# A minibinder for an iron-sulfur protein

The target is an iron-sulfur protein from Desulfovibrionaceae.

Target sequence: METKEYALVVDAEKCKGCKKCEIACVEAHTNLTRKEIIKNKATHLSRIKVCKIEKAKVPVQCHQCHNAPCARVCPTAALVREPGMVRVRQQLCVGCKMCVMVCPFGAINVAHNEPIIGDAVPTSRKVAIKCDQCSEWRAKNGEELTACASACKFGAIKFVEIHEYQAQKAEEAARCCIAATSGEAQPVN

Starting binder sequence: GKFERFLENLKEVLKNPIIRREFKKKMDKNKDEFDKILDDMGFSEEQKKIVYEMVEEELKKAQ

Predicted structure:
């Protein structure tokens, strides 16, 4: 029996750049309310970033790579590939940023993992911060979806179990093949 | 040791052409930052020289 494995699937064509996913990500990982996040522009702790590339808006987050370059180069094993995800053991992190250098998605930030509001001085050292698929937040709150997927009303960010998603896509492709031989095919996105 | 394992792992990671291209972009943008990263990892000047030589060799393969 295969272990369930999850992924965030991004459809950049549907992204409108509203950045609600960033706000929701901070809400899920801090004690800040949505109002406080907006008022203080506290999106530096978001683990998903809406990037502008030419004219497109693209949500970018960690892809939880199986052969994770960030984990392979980590000098303290703070970044570890575990079943289902790459985990950050922040107590082992020395903040060196080598993981930032090797990530092909630009999905890792090295920063103080605490809200900093006003003139507050951070008390923590800088550590690696990346998407964790909201695993703790989902368990604590009984949520099936990540905060970013739940917040995206355009369907640009989906949180899926990989084997079920692959089966669904194979079924959709098969239906397109059947419909194409009858002249009734509709493109599947 | 720690340095030798890191060197081998980084070399293996840089064999991926996508990673190599993005790594080169970051290196070209700010070489002083990469030097600081190596310092923060605790490597000596001799060790940093070895890393730079390996990285330069691997990045030439990106052409």
């Amino acid at each position: 029996m295969e272990t369930k494995e999850y992924a965030l699937v991004v459809d950049a064509e549907k992204c409108k750049g509203c950045k609600k996913c960033e706000i929701a990500c901070v809400e899920a990982h801090t004690n800040l309310t949505r109002k406080e996040i907006i008022k203080n522009k506290a999106t530096h702790l978001s683990r998903i970033k809406v990037c502008k590339i030419e004219k497109a808006k693209v949500p970018v987050q960690c892809h939880q790579c199986h052969n994770a370059p960030c984990a392979r180069v980590c000098p303290t094993a703070a970044l570890v590939r575990e079943p289902g995800m790459v985990r950050v053991r922040q107590q082992l992190c020395v903040g060196c940023k080598m993981c930032v250098m090797v990530c092909p998605f630009g999905a890792i930030n090295v920063a103080h993992n605490e809200p900093i509001i006003g003139d507050a001085v951070p008390t923590s050292r800088k550590v690696a911060i990346k998407c964790d698929q909201c695993s703790e937040w989902r368990a604590k709150n009984g949520e099936e979806l990540t905060a970013c997927a739940s917040a995206c009303k355009f369907g640009a960010i989906k949180f899926v179990e990989i084997h079920e998603y692959q089966a669904q896509k194979a079924e959709e492709a098969a239906r397109c093949c059947i419909a194409a031989t009858s002249g009734e095919a509709q493109p599947v996105n | 040791g720690k340095f030798e394992r890191f060197l081998e792992n980084l070399k293996e990671v840089l064999k991926n052409p996508i990673i190599r291209r993005e790594f080169k972009k970051k290196m070209d943008k700010n070489k002083d930052e990469f030097d600081k990263i190596l310092d923060d990892m605790g490597f000596s000047e001799e060790q940093k020289k070895i890393v730079y030589e390996m990285v330069e060799e691997e990045l030439k393969k990106a052409q």

All structures and binding changes described here are computed predictions, not experimental observations.

## 1. K2M, F6L, K26W and I37M

The first variant combines K2M, F6L, K26W and I37M, and in silico it greatly underperforms the starting design, which remains the running best. In the starting binder, Lys2 grazes target Pro75 and Phe6 rests against Met98. Binder Lys26 hydrogen-bonds to the backbone of target Val100 and Cys103, while Ile37 covers the target stretch Cys96 to Met98 along with Met101. The variant cannot be placed reliably, so its contacts are unknown. Losing the lysine's amino group may matter, but no replacement can be singled out.

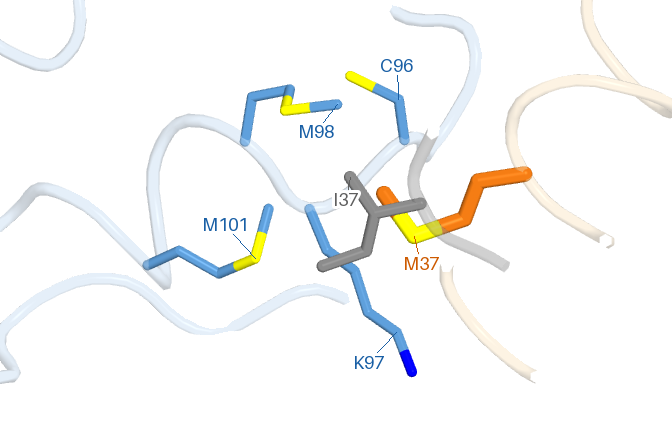
I37M beside target Cys96, Lys97, Met98 and Met101, with the old side chain in gray, the new one in orange and target residues in blue. Only one of the repeated predictions is pictured each time, with dashes for its possible hydrogen bonds; the discussion ignores those that don't recur across predictions.

## 2. K2H, N9D, I19R and F23H

With K2H, N9D, I19R and F23H, the design underperforms the running best by a wide margin in silico. Binder Asn9 originally hydrogen-bonds to the backbone of target Arg72. On the binder's second helix, Ile19 lies against target Pro69, Val102 and Pro104, and Phe23 against Met101 and Val102. No dependable binding geometry emerges for the variant. Arginine and histidine plausibly suit this nonpolar patch poorly, although neither is tested alone.

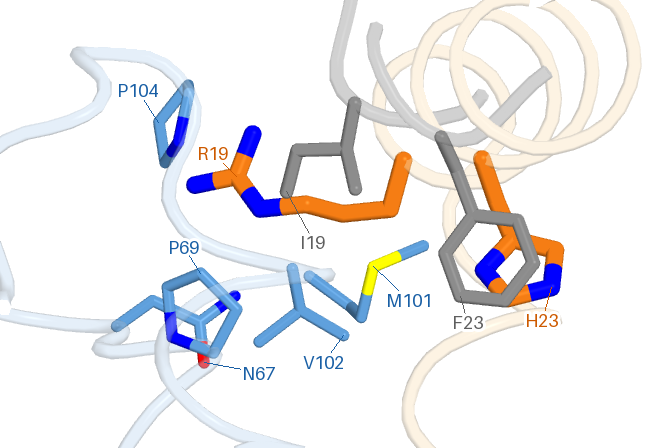
I19R and F23H near target Pro69, Met101, Val102 and Pro104.

## 3. F23W, F34W, L38V and M41E

Large underperformance in silico follows F23W, F34W, L38V and M41E, and the starting design stays. Its Phe23 and Phe34 both meet target Met101, its Leu38 skims Met98, and its Met41 lies against Pro75, Cys96 and Met98. How the variant would sit is uncertain. The tryptophans could crowd the surface, or the glutamate could put a charge among nonpolar groups.

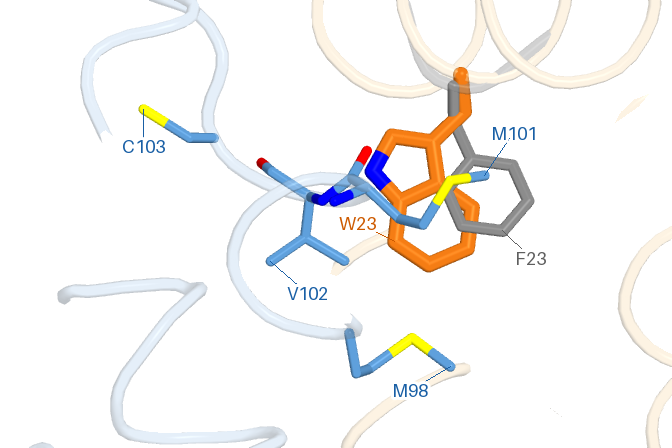
F23W near target Met98, Met101, Val102 and Cys103, with the variant laid onto the earlier design's pose.

## 4. L10T, E12I, I18L and M27E

The set L10T, E12I, I18L and M27E underperforms the running best in silico and is dropped. Beforehand, binder Leu10 touches target Val73 and binder Met27 touches target Met101, whereas Glu12 and Ile18 only brush target Arg72 and Pro104, respectively. The new contacts cannot be assigned with confidence. Making both Leu10 and Met27 polar may weaken the hydrophobic face.

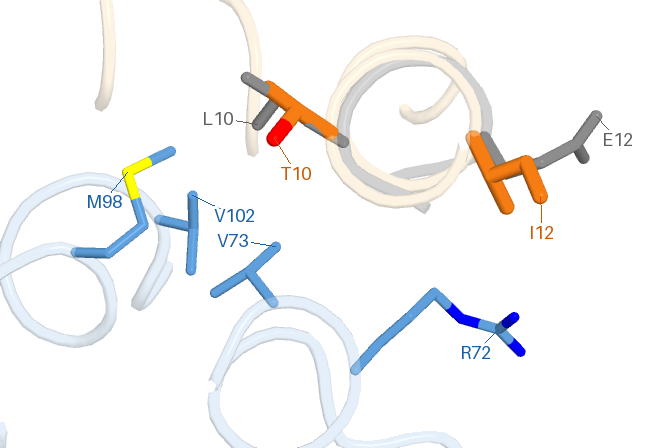
L10T and E12I near target Arg72, Val73, Met98 and Val102.

## 5. K26R

The single replacement K26R outperforms the starting design in silico and becomes the running best. Like the lysine, Arg26 in the binder's second helix leans on target Met101 and hydrogen-bonds to the backbone of Val100 and Cys103. It also bonds to the backbone of Met101. Helix ends often expose carbonyl oxygens, and the broad guanidinium group of arginine can serve several at once, which probably explains the gain.

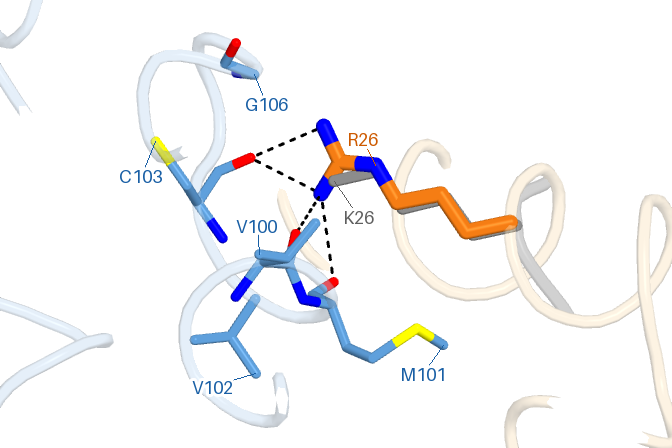
K26R beside target Val100, Met101, Val102 and Cys103.

## 6. M41I

In silico, M41I outperforms the running best by a large margin, and it is carried forward with Arg26. In the binder's third helix, Ile41 retains the methionine's contacts with target Pro75 and Cys96 but no longer reaches Met98. Elsewhere, binder Val13 firms up a touch on target Val73 that seems to come and go. A compact, less flexible side chain may fit well here, but these contacts do not explain so large a change.

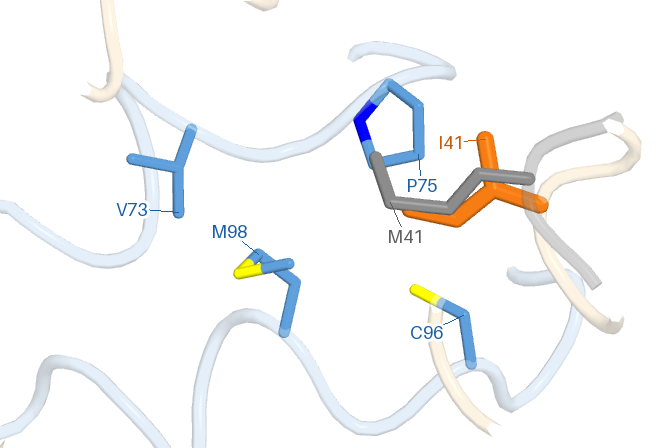
M41I among target Val73, Pro75, Cys96 and Met98.

## 7. F6V, I19T, I37V and I41L

Together, F6V, I19T, I37V and I41L severely underperform the running best in silico and are discarded. All alter hydrophobic contacts: binder Phe6 with target Met98, Ile19 with the patch around Val102, Ile37 with Cys96 to Met101, and Ile41 with Pro75 and Cys96. The model finds no trustworthy arrangement for the variant. Since the first three replacements shorten side chains, cumulative loss of nonpolar surface is a reasonable inference.

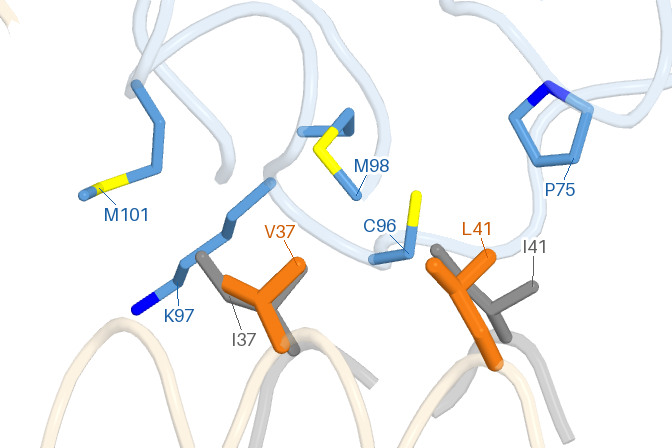
I37V and I41L near target Pro75, Cys96, Lys97, Met98 and Met101.

## 8. E22A, E33K, F34L and D40R

A variant bearing E22A, E33K, F34L and D40R outperforms the running best in silico, and all four replacements are kept. Binder Arg40 preserves the aspartate's contact with target Cys96 and adds a hydrogen bond to the backbone of Val94. Binder Glu33, whose initial salt bridge to target Lys97 has already faded, gives way to a lysine lying along Met101.

There are losses too. Binder Ala22 gives up a faint touch on target Pro104, Leu34 only skims Met98 where phenylalanine met both Met98 and Met101, and Met27 leaves Met101. The new contacts may outweigh these, but the credit belongs to the group.

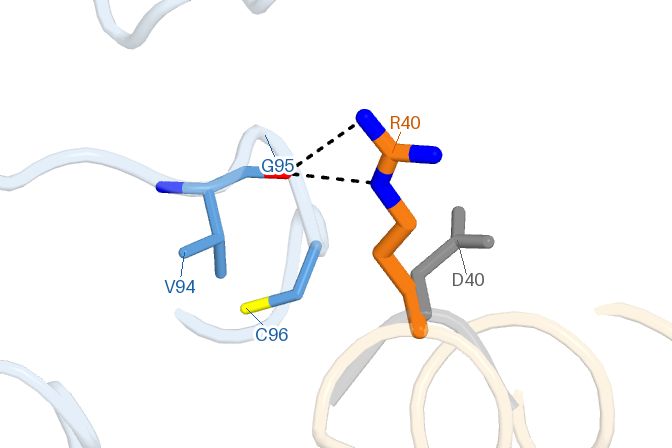
D40R beside target Val94, Gly95 and Cys96.

## 9. R40K

R40K performs on a par with the running best in silico, so Arg40 stays. Binder Lys40 still lies against target Cys96 but lacks the hydrogen bond to Val94. That bond therefore appears dispensable, at least when a long, positively charged side chain remains.

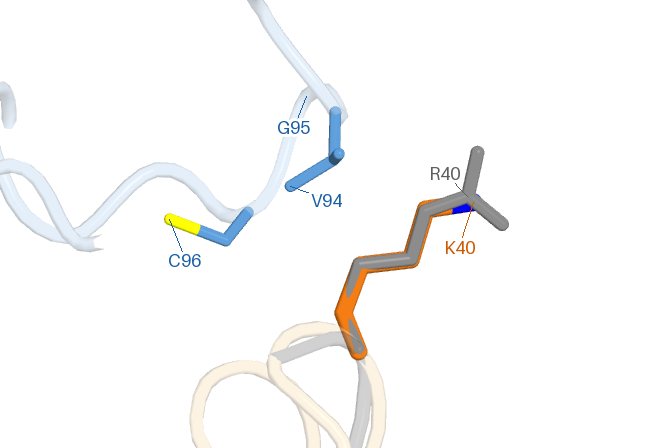
R40K beside target Val94, Gly95 and Cys96.

## 10. F23V, R26V, K33I and R40F

The combination of F23V, R26V, K33I and R40F heavily underperforms in silico, leaving the running best unchanged. Binder Val23 still meets target Met101 and Val102, and Val26 still meets Met101, but the backbone hydrogen bonds from position 26 vanish. Binder Ile33 scarcely reaches Met101, and Phe40 rests on target Val94 and Cys96 without a hydrogen bond.

Farther away, binder Leu10 loses target Val73, while Val13 and Ile19 lose Val102. A new salt bridge from binder Glu12 to target Arg72 and a contact from Leu34 to Met101 do not compensate. Lost hydrogen bonds and looser packing probably both contribute.

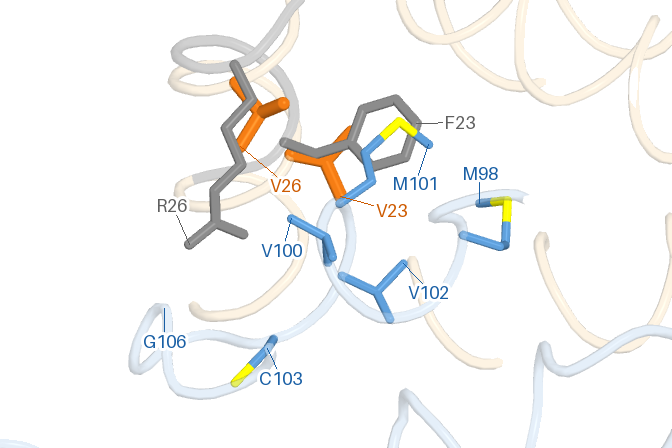
R26V and F23V near target Val100, Met101, Val102 and Cys103.

## 11. K33R

With K33R, the design matches the running best in silico, and Lys33 is retained. Either binder side chain lies against target Met101. The contact probably uses the hydrocarbon stem common to both, leaving no evident role for the extra hydrogen-bond donors of arginine.

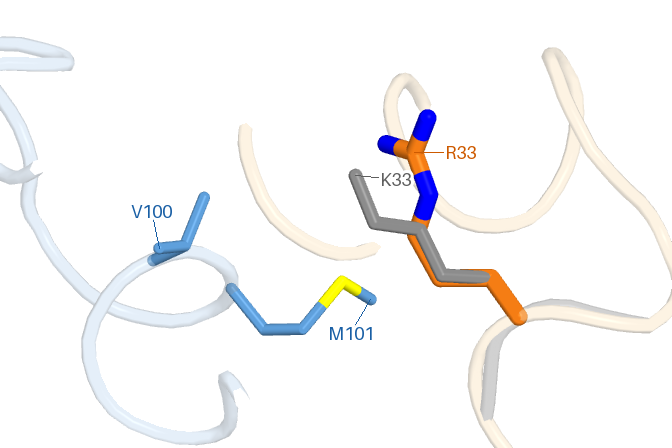
K33R beside target Val100 and Met101.

## 12. K15Q, A22E, D39S and I41M

The replacements K15Q, A22E, D39S and I41M come out about level with the running best in silico and are not adopted. Binder positions 15 and 39 stay clear of the target, and Glu22 just grazes Pro104. Binder Met41 regains target Met98 alongside Pro75 and Cys96, Glu12 forms a salt bridge with Arg72, and Val13 loses Val73.

Reversing the earlier M41I thus carries no net cost in this setting. The accompanying replacements may compensate, or the advantage of isoleucine may depend on its neighbors.

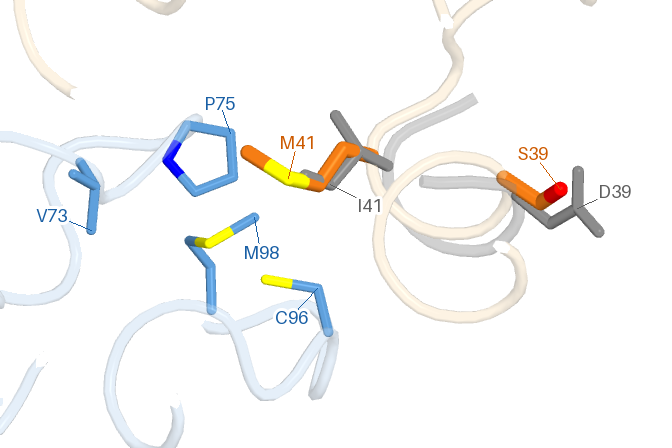
I41M and D39S, with target Val73, Pro75, Cys96 and Met98.

## 13. I19P

I19P neither outperforms nor underperforms the running best in silico, and Ile19 stays. Binder Pro19 keeps the contacts with target Pro69 and Val102 but gives up Pro104, which binder Ile18 now covers. Binder Met27 also returns to target Met101. The nonpolar ring and these adjustments seem to make up for the shorter reach.

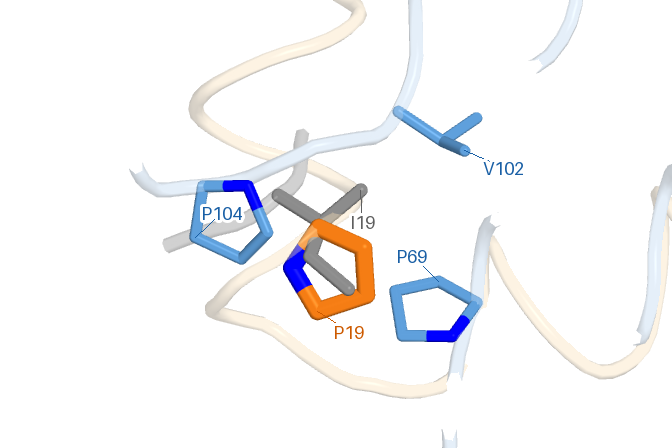
I19P beside target Pro69, Val102 and Pro104.

## 14. V13W

V13W underperforms in silico, so the running best keeps its valine. On the binder's first helix, Val13 nestles among target Pro69, Arg72, Val73 and Val102. Tryptophan retains Pro69 and Arg72 and reaches Asn67, but loses both valines. The indole is probably too large for this recess and sits toward its more polar rim.

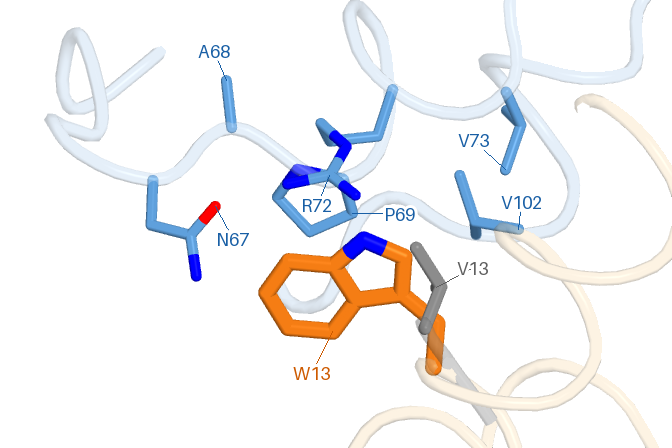
V13W among target Asn67, Pro69, Arg72, Val73 and Val102.

## 15. E12D

The in silico result for E12D is essentially a tie, and the running best is unchanged. Binder Glu12 makes only glancing contact with target Arg72, whereas Asp12 forms a salt bridge with it. An ion pair at the edge of an interface competes with water, which may explain why this one brings no predicted benefit.

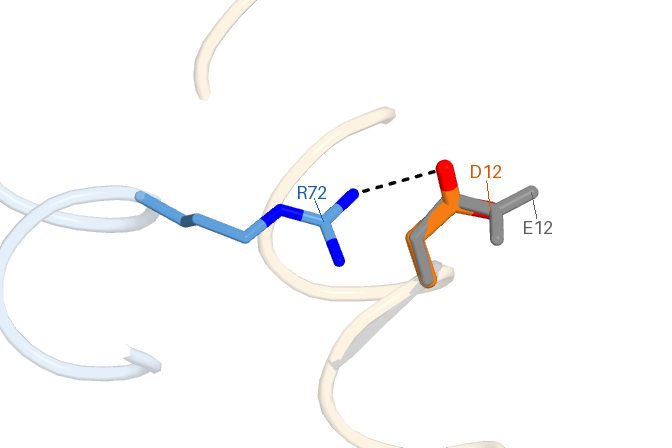
E12D beside target Arg72.

## 16. I18L

I18L holds even with the running best in silico and is not carried forward. Binder Ile18 only brushes target Pro104, and leucine makes no lasting contact at all. Such a marginal touch apparently contributes little.

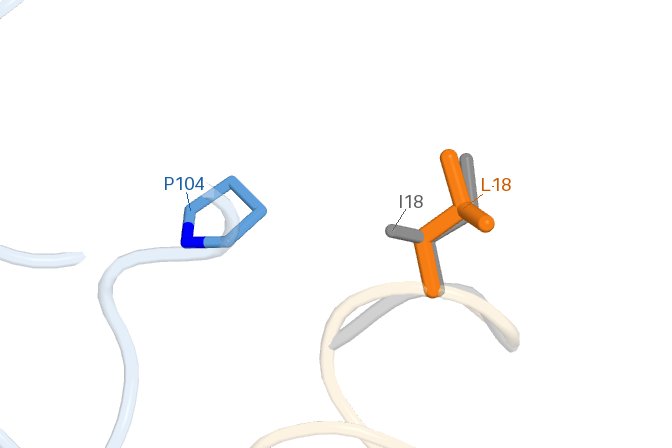
I18L near target Pro104.

## 17. I41Y

The I41Y variant underperforms the running best in silico, and isoleucine remains. Binder Tyr41 keeps the contact with target Pro75 but loses Cys96, which both isoleucine and methionine reach. The rigid aromatic ring seems less able than these aliphatic chains to fit against both residues.

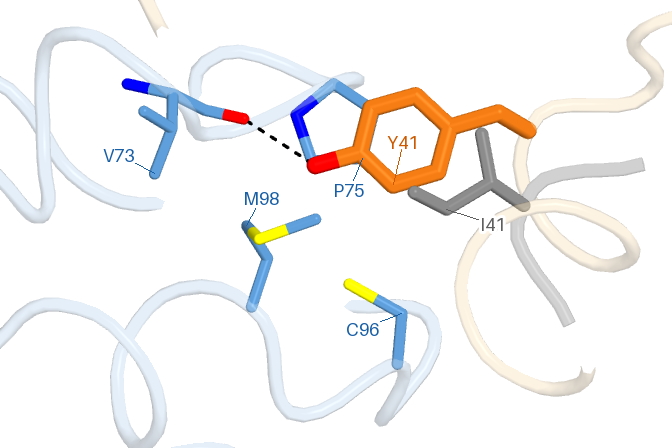
I41Y among target Val73, Pro75, Cys96 and Met98.

## What the target wants from a binder

The best design overall is variant 8, which carries E22A, K26R, E33K, F34L, D40R and M41I. It greatly outperforms the starting design in silico, and its interface is modelled with confidence.

Final binder sequence: GKFERFLENLKEVLKNPIIRRAFKKRMDKNKDKLDKILDRIGFSEEQKKIVYEMVEEELKKAQ

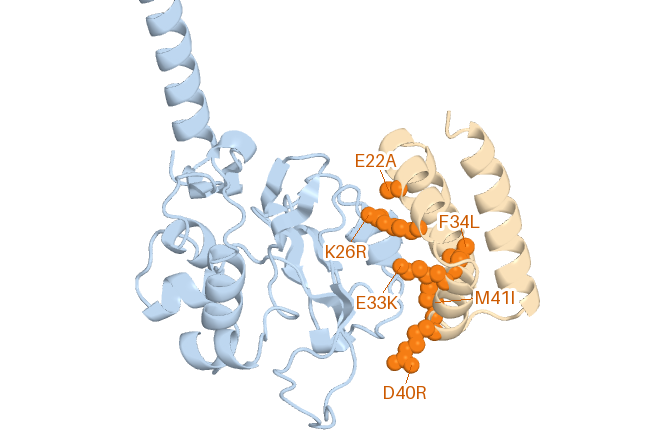
The final complex, with the target in pale blue, the binder in pale orange and side chains that differ from the start as orange spheres.

The predictions favor a hydrophobic face supported by hydrogen bonds to the target's backbone. Binder Phe6, Leu10, Phe23 and Ile37 cover target Val73, Met98, Met101 and Val102, although their individual importance is untested. Position 13 prefers compact valine to tryptophan, and position 19 accepts nonpolar isoleucine or proline. Position 41 favors an aliphatic chain against target Pro75 and Cys96, with isoleucine best supported and methionine tolerated in one combination.

Among polar residues, the predictions most clearly favor binder Arg26, which engages the backbone of target Val100, Met101 and Cys103. Binder Asn9 also bonds to the backbone, at target Arg72. Lysine and arginine serve equally at binder positions 33 and 40, while conservative replacements at the peripheral positions 12 and 18 change little.

The predictions argue against large aromatic residues at binder positions 13 and 41. They also disfavor combinations that remove the hydrogen-bond donors at position 26, shrink several hydrophobic side chains together, or put polar groups into the nonpolar face.